# Reading a nanobody interface with TonB, mutation by mutation

The target is the energy transducer TonB from Pedobacter frigoris, possibly a single domain of it: MDAQRDSASGKVVLSFFVDADGTVDDVKVERGVYPSLDQEAVRVVQASRGWIPGKQRGVPVRVKYNIPISFNLHR

The starting binder is a nanobody: QVQLVESGGGSAQPGGSLRLSCAVSGSILGTLSVGWFRQAPGKQRELVARIFRFIEHTNYADSVKGRFTISRDNGWNTVYLQSNSLKPEDSAVYYCNVIKLLPGTPDSSDYWGQGTQVTVSS

Computed backbone of the complex, before any changes:
Amino acid sequence: MDAQRDSASGKVVLSFFVDADGTVDDVKVERGVYPSLDQEAVRVVQASRGWIPGKQRGVPVRVKYNIPISFNLHR
Amino acid sequence: QVQLVESGGGSAQPGGSLRLSCAVSGSILGTLSVGWFRQAPGKQRELVARIFRFIEHTNYADSVKGRFTISRDNGWNTVYLQSNSLKPEDSAVYYCNVIKLLPGTPDSSDYWGQGTQVTVSS
């Protein structure tokens, strides 16, 4: 289901990596809400672009994130 | 589908400030993030800052960290770049970029504004 039309709400916690080149991979559901919302959260992260890679002493490195993906009805 | 109009560019002296605005018209449906890019003559376009809609995260290029702040209004009708402590190296055309999720896929598409010029005197 398209996230724009989904009126469900909740926070799906995902883990994923942002590589040294800024690409996202290895997306996993860490704490789900229900299957369709979990799948939408994965789709959102997989479609995300424009990440600036993390750095260690100025050098880009692969970083694991654990971030909630928030879906809300806008009042 | 989505139209983007940047404003707030202009001339500044070193150490000065400008507040750039990106007016986003059209549906917010599928919007994943809004970013600011810049391009100086003879250089590649570079990401300056990006704010994500569903993911609670904001990116900044190292060259602007601590000086620039990206923000938005509650409805995502306007996205801002507060550009403080400006340097001659910040002179560029600044572009607003929207990334929208394509229906039924893990893919997205880009939308770009026409740009606004920022010129910081040397």

Every structure and binding effect here is predicted by computation, and none is measured. Numbering runs sequentially along each chain rather than following an antibody scheme.

The target site combines a helix bearing Arg43, Val44 and Ala47, a loop bearing Arg49, Trp51 and Ile52, and the strand residues Tyr65, Ile67 and Ile69. Of the binder's three variable loops, CDR1 meets the helix, CDR2 covers the target's Trp51 and strand, and CDR3 reaches its Arg43 and Arg49. All mutations are in the binder, and each step is built on and compared with the best design so far.

## Step 1: I99F, L102V, P103S, D110K

Problem: What follows from these four CDR3 mutations?

Solution: Predicted binding is far weaker, so the starting design stays. Originally, Ile99 rests against target Arg49, Asp110 forms a salt bridge with it, and Leu102 has a backbone hydrogen bond to target Arg43. The variant cannot be placed reliably, so repulsion between Lys110 and Arg49 is only a plausible cause.

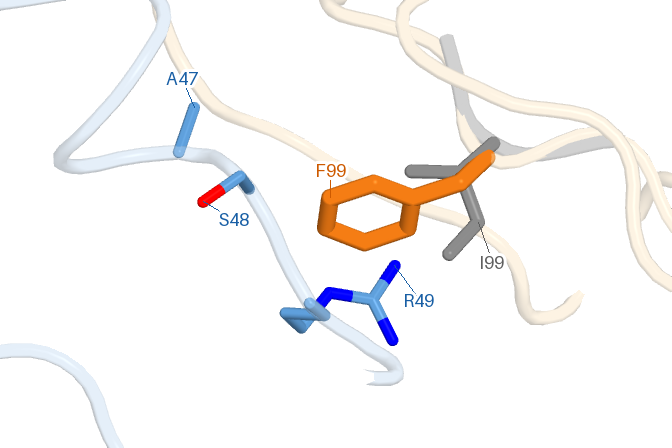
I99F laid onto the earlier pose, with the old side chain gray, the new one orange, and target Ala47, Ser48 and Arg49 blue. Each close-up shows one of several predicted models, with close polar atoms joined by dashes; only those that persist from model to model count as bonds in the text.

## Step 2: L29S, L32N

Problem: What happens when two CDR1 leucines become polar?

Solution: The modelled interface improves, and both mutations are kept. Leu32 lies against target Val44 and Ala47, whereas Asn32 only grazes Val44 and Ser48. Position 29 has no lasting contact either way. Binder Ile55 and Leu101 now reach target Val44, so the benefit may come from neighbours settling differently.

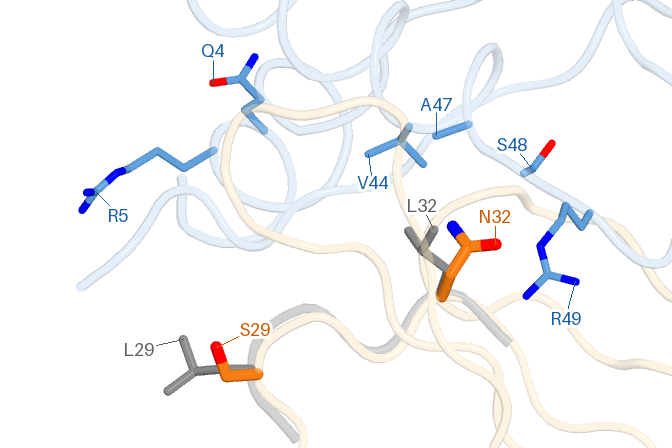
L32N and L29S, with target residues including Val44, Ala47 and Ser48.

## Step 3: R50D, L101V, L102V, S108E

Problem: How does the binder respond to new acids in CDR2 and CDR3, plus two shortened leucines?

Solution: The modelled interaction gets weaker, and the set is dropped. The binder sits differently: Asp50 bonds to target Ser70 instead of Gly50, Val101 leaves the helix for target Ile67, and Glu108 pairs with target Lys11. Hydrogen bonds from positions 102 and 108 to target Arg43 and Arg49 disappear, apparently without adequate compensation.

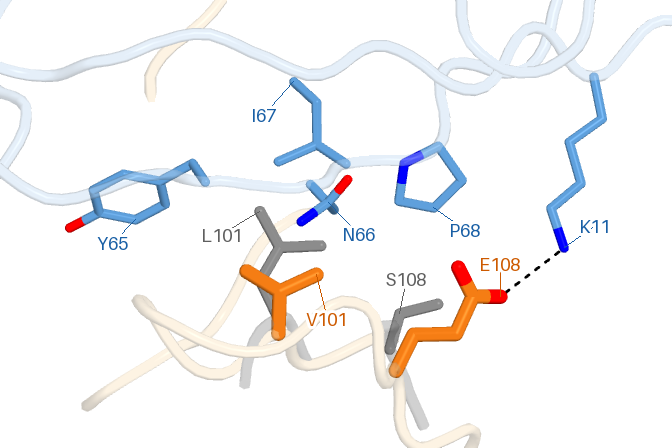
L101V and S108E near target Lys11, Ile67 and Pro68, with the old binder laid onto the new pose.

## Step 4: P106W, S108W

Problem: What do two tryptophans do in CDR3?

Solution: Predicted binding is weaker, and neither stays. Trp106 covers target Arg43, Gln46 and Ala47, where proline only brushes Ala47. Trp108 leans on target Arg49 but gives up serine's hydrogen bond to it. That bond may matter more than the added surface.

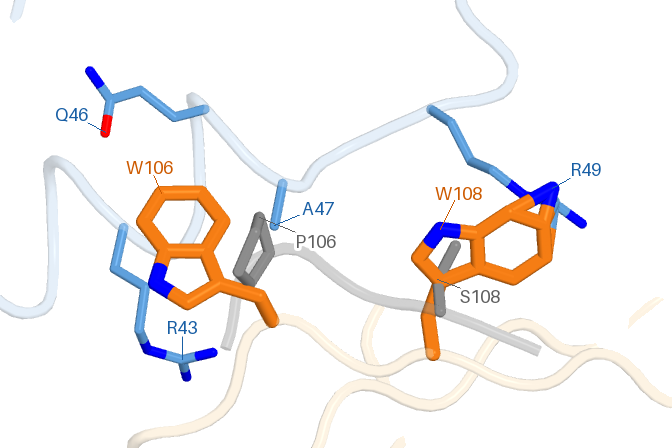
P106W and S108W beside target Arg43, Gln46, Ala47 and Arg49.

## Step 5: N32W, N59I

Problem: What if asparagines in CDR1 and CDR2 turn hydrophobic?

Solution: The modelled interface deteriorates sharply, so both asparagines remain. Asn32 lightly touches target Val44 and Ser48, and Asn59 rests on target Ile52. Tryptophan could crowd the helix, but the variant has no dependable pose to confirm this.

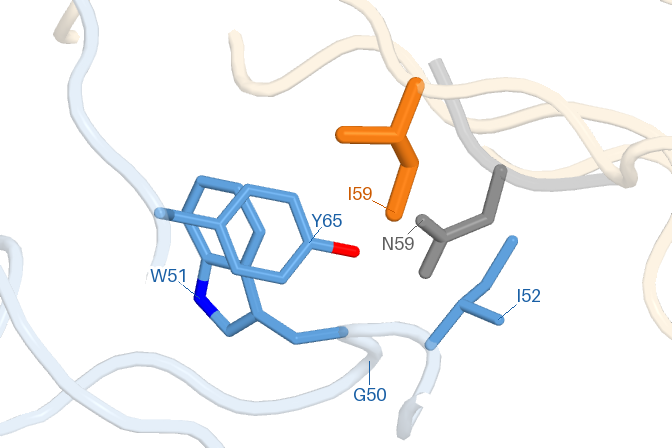
N59I with target Gly50, Trp51, Ile52 and Tyr65.

## Step 6: P106V

Problem: How does valine compare with proline at this CDR3 position?

Solution: The modelled interaction gets stronger, and Val106 is carried forward. A glancing touch on target Ala47 becomes real packing. A compact, branched hydrocarbon seems well matched to alanine's small methyl group.

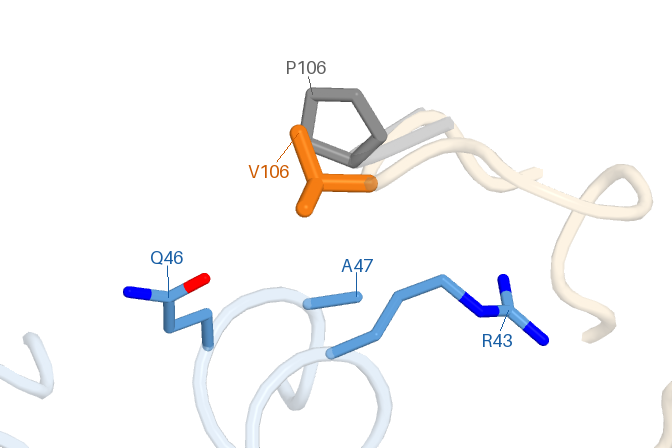
P106V beside target Arg43, Gln46 and Ala47.

## Step 7: F54I, I55V, T105S, D110S

Problem: What comes of trimming four side chains across CDR2 and CDR3?

Solution: Predicted binding is much weaker, and nothing is kept. Val55 holds target Trp51 and Ile67 but no longer reaches Val44, Val45 or Ile69. Ile54 loses a backbone bond to target Ser70, while Ser105 retains its bond to target Arg43. Two salt bridges vanish, from binder Asp110 to target Arg49 and from binder Glu56 to target Lys11. Several losses may contribute.

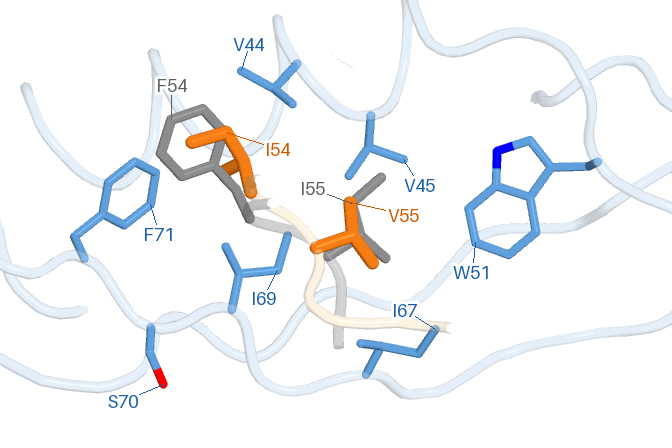
I55V and F54I among target Val44, Val45, Trp51, Ile67, Ile69 and Phe71.

## Step 8: F54V, I99W

Problem: What if CDR2 gives up an aromatic ring while CDR3 acquires one?

Solution: The modelled interface deteriorates greatly, and the pair is discarded. Val54 trades target Val44 and Phe71 for Ile69, and Trp99 spreads over target Ser48 as well as Arg49. Binder Leu47, Arg50 and Phe52 lose their packing along target residues 50 to 52. The tryptophan may push that loop away, though it is not tested alone.

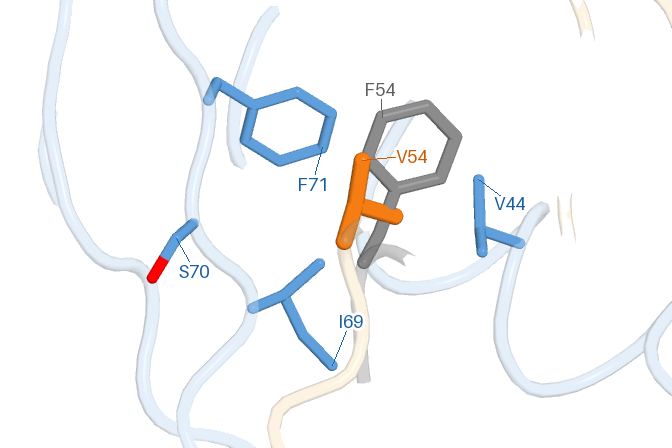
F54V with target Val44, Ile69, Ser70 and Phe71.

## Step 9: F54V, E56G, H57V, S109E

Problem: How do three smaller CDR2 residues fare alongside a CDR3 glutamate?

Solution: Predicted binding is stronger, and all four join the best design so far. Val54 keeps target Val44 but releases Phe71 and Ser70. Gly56 gives up all of glutamate's contacts, including the salt bridge to target Lys11. Val57 covers target Trp51, Tyr65 and Ile67 as histidine does, and position 109 still only skims target Arg49.

Valine may suit that hydrophobic patch better, and binder Asn32 gains packing on target Ser48, but the contacts, mostly losses, do not readily explain the gain.

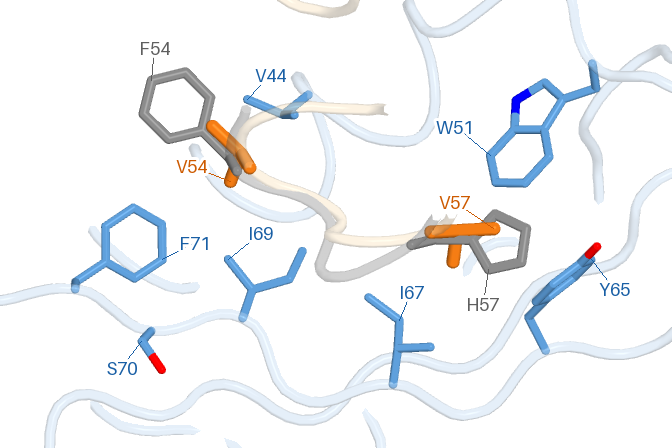
F54V and H57V with target Val44, Trp51, Tyr65, Ile67 and Phe71.

## Step 10: P103S, T105I, S108A, D110Y

Problem: Where does this largely hydrophobic rewrite of CDR3 lead?

Solution: The modelled interaction gets far weaker, and the loop stays as it was. No trustworthy pose emerges. Beforehand, Pro103 grazes target Arg43 and Thr105 makes a backbone bond to it, while Ser108 and Asp110 both engage target Arg49. Removing those two polar partners of Arg49 is a likely cost.

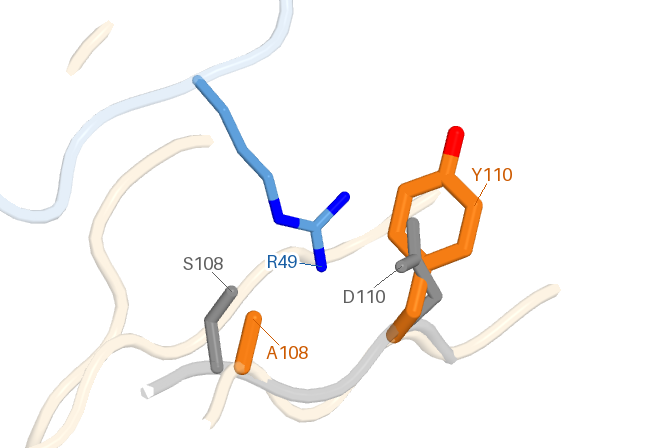
D110Y and S108A near target Arg49, with the variant laid onto the earlier pose.

## Step 11: N59L

Problem: What changes when a CDR2 amide becomes a hydrocarbon of similar size?

Solution: The modelled interface deteriorates, so Asn59 stays. Leucine contacts target Trp51 as well as Ile52, but cannot reproduce asparagine's hydrogen bond to the Ile52 backbone. That stretch of backbone appears to prefer a polar partner.

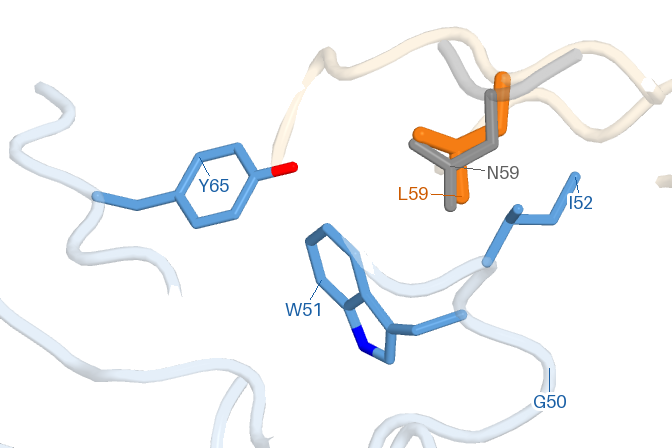
N59L beside target Gly50, Trp51, Ile52 and Tyr65.

## Step 12: S33D, G104Y

Problem: What is the effect of an acid in CDR1 and a tyrosine in CDR3?

Solution: Together they make predicted binding weaker and are set aside. Position 33 shifts its faint contact from target Arg49 to Ser48, and position 104 remains marginal to target Arg43. The cost may be indirect, since binder Asn32 loses its packing on target Ser48 and the hydrogen bond it by now makes to the target's Val44 backbone.

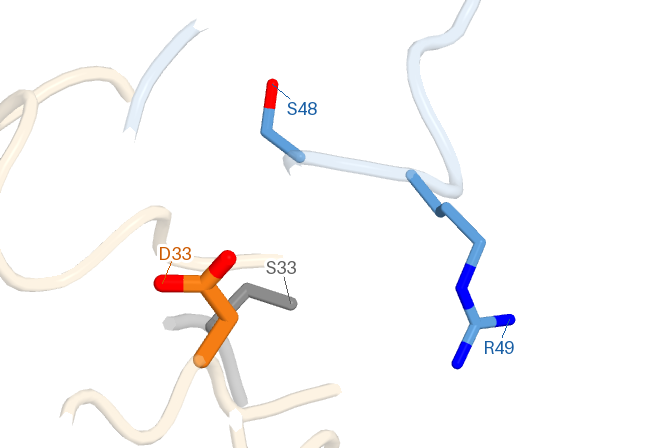
S33D near target Ser48 and Arg49.

## Step 13: S33R, F52D

Problem: How does a positive charge in CDR1 combine with a negative one in CDR2?

Solution: Predicted binding is far weaker, and neither is adopted. Phe52 normally lies against target Ser48 and Trp51. Aspartate would replace that ring with a charge that is costly to bury, although the variant's placement is too uncertain to separate the two mutations' effects.

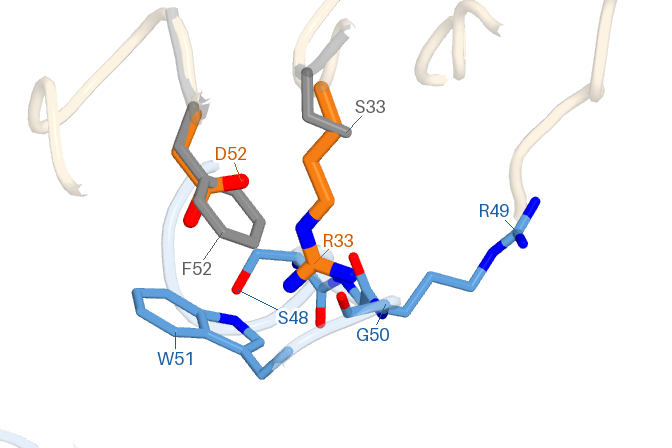
F52D and S33R laid onto the earlier pose, beside target Ser48, Arg49, Gly50 and Trp51.

## Step 14: R50N

Problem: What happens when this CDR2 arginine becomes shorter and neutral?

Solution: The modelled interaction gets weaker, and Arg50 is retained. Asparagine preserves the hydrogen bond to the target's Gly50 backbone but loses the packing there. Binder Val57 also leaves target Tyr65, and binder Asn59 loses its bond to target Ile52, suggesting that arginine's length helps seat its neighbours.

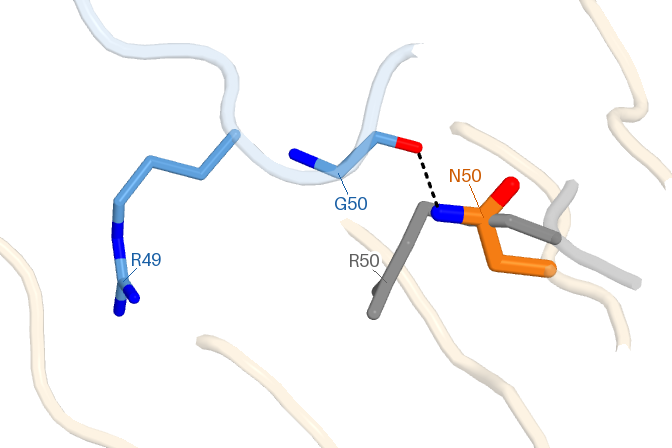
R50N with target Arg49 and Gly50.

## Step 15: D110R

Problem: What does a single charge reversal in CDR3 do?

Solution: The modelled interface deteriorates severely, so Asp110 stays. Its salt bridge to target Arg49 gives way to a faint touch between like charges. Hydrogen bonds from binder Ser108 to Arg49 and from binder Asn32 to target Val44 also go. This lone mutation supports a need for the acid, consistent with steps 1, 7 and 10.

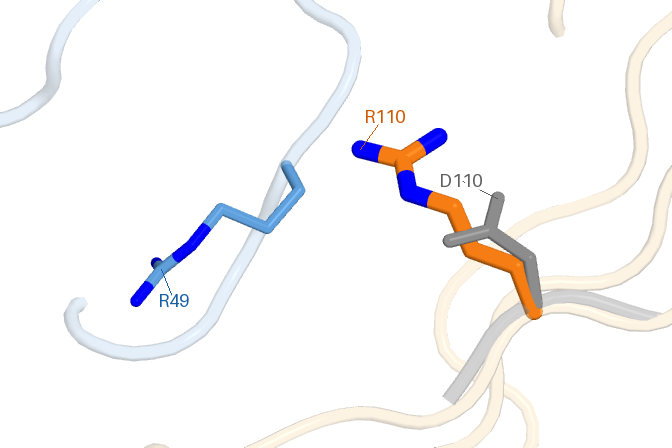
D110R beside target Arg49.

## Step 16: V54A

Problem: What if position 54 in CDR2 shrinks to alanine?

Solution: Predicted binding is about the same, and Val54 remains. Valine presses on target Val44, while alanine merely brushes target Val44, Pro68 and Ile69. That packing seems to contribute little in this design.

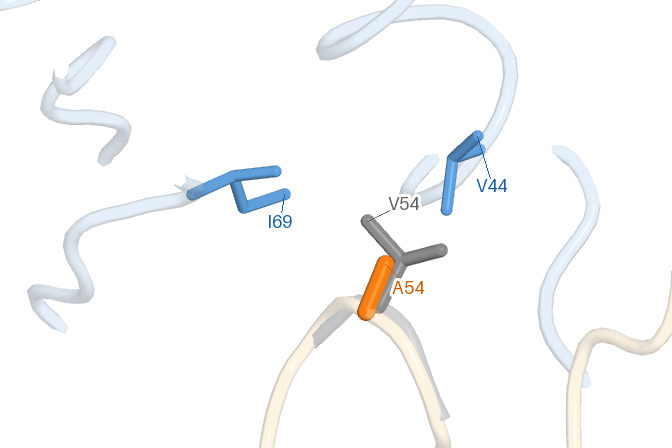
V54A near target Val44 and Ile69.

## Step 17: F52W, G104W, T105Q, V106W

Problem: How do three tryptophans and a glutamine affect CDR2 and CDR3?

Solution: The modelled interaction gets much weaker, and all are dropped. Trp52 keeps target Trp51 but exchanges Ser48 for Gly50. Trp104 finds no stable partner, Gln105 preserves the backbone bond to target Arg43, and Trp106 leaves target Ala47 for Arg43 and Gln46. Excess bulk is plausible, but these contacts do not explain so large a drop.

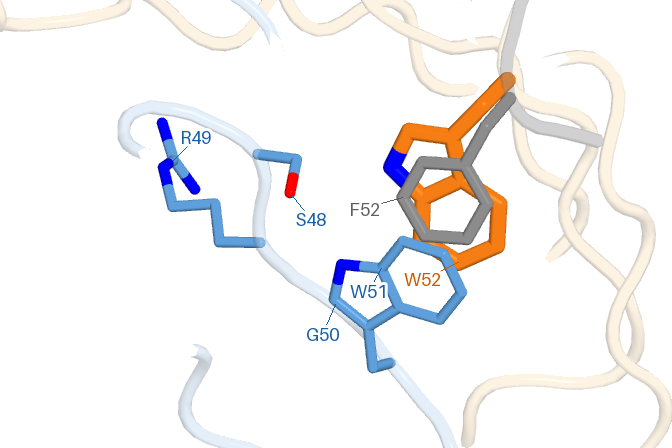
F52W with target Ser48, Arg49, Gly50 and Trp51.

## Step 18: L101T

Problem: What results from a smaller, more polar residue at this CDR3 position?

Solution: The modelled interaction is essentially unchanged, and Leu101 stays. Threonine keeps target Ala47 and loses Val44, while binder Val106 picks up target Gln46, perhaps offsetting the loss.

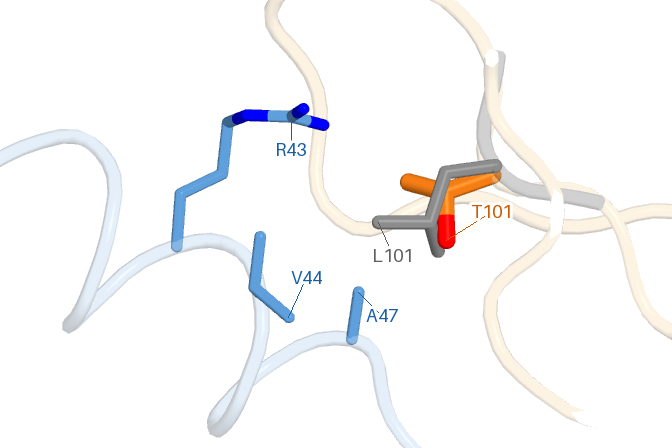
L101T beside target Arg43, Val44 and Ala47.

## The resulting design

The best design overall comes from step 9 and carries L29S, L32N, F54V, E56G, H57V, P106V and S109E. Its interface is modelled with confidence, and its predicted binding is far stronger than the starting nanobody's.

Its sequence is: QVQLVESGGGSAQPGGSLRLSCAVSGSISGTNSVGWFRQAPGKQRELVARIFRVIGVTNYADSVKGRFTISRDNGWNTVYLQSNSLKPEDSAVYYCNVIKLLPGTVDSEDYWGQGTQVTVSS

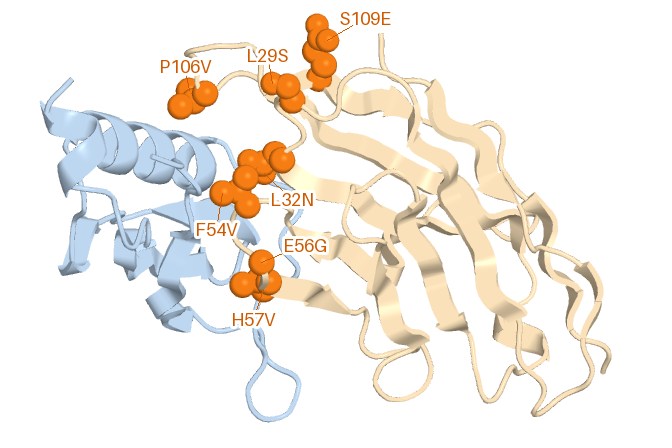
The final complex, with the target pale blue, the binder pale orange, and side chains that differ from the start as orange spheres.

## What this target wants from a binder

The predictions favor an acid facing target Arg49. Binder Asp110 supplies it, alongside a hydrogen bond from Ser108 and packing from Ile99. A second salt bridge, from binder Asp62 to target Lys55, is present but untested.

Along the target's loop, they favor side chains that both pack and bond to backbone: binder Arg50 at target Gly50, and binder Asn59 at target Ile52. Around target Trp51, the preferred model places the hydrophobic binder residues Phe52, Ile55 and Val57, though none is tested alone.

At the helix, the predictions favor compact binder Val106 against target Ala47, with binder Asn32 bonding to target Val44 and backbone bonds holding target Arg43. Binder positions 54 and 101 tolerate smaller residues.

They disfavor removing the acid at 110, replacing the amide at 59 with hydrocarbon, and shortening Arg50 to asparagine. Every variant that adds tryptophan also has weaker predicted binding, always with more than one mutation involved. On this surface, the models reward preserved polar partners and modestly sized hydrophobic groups more than added bulk.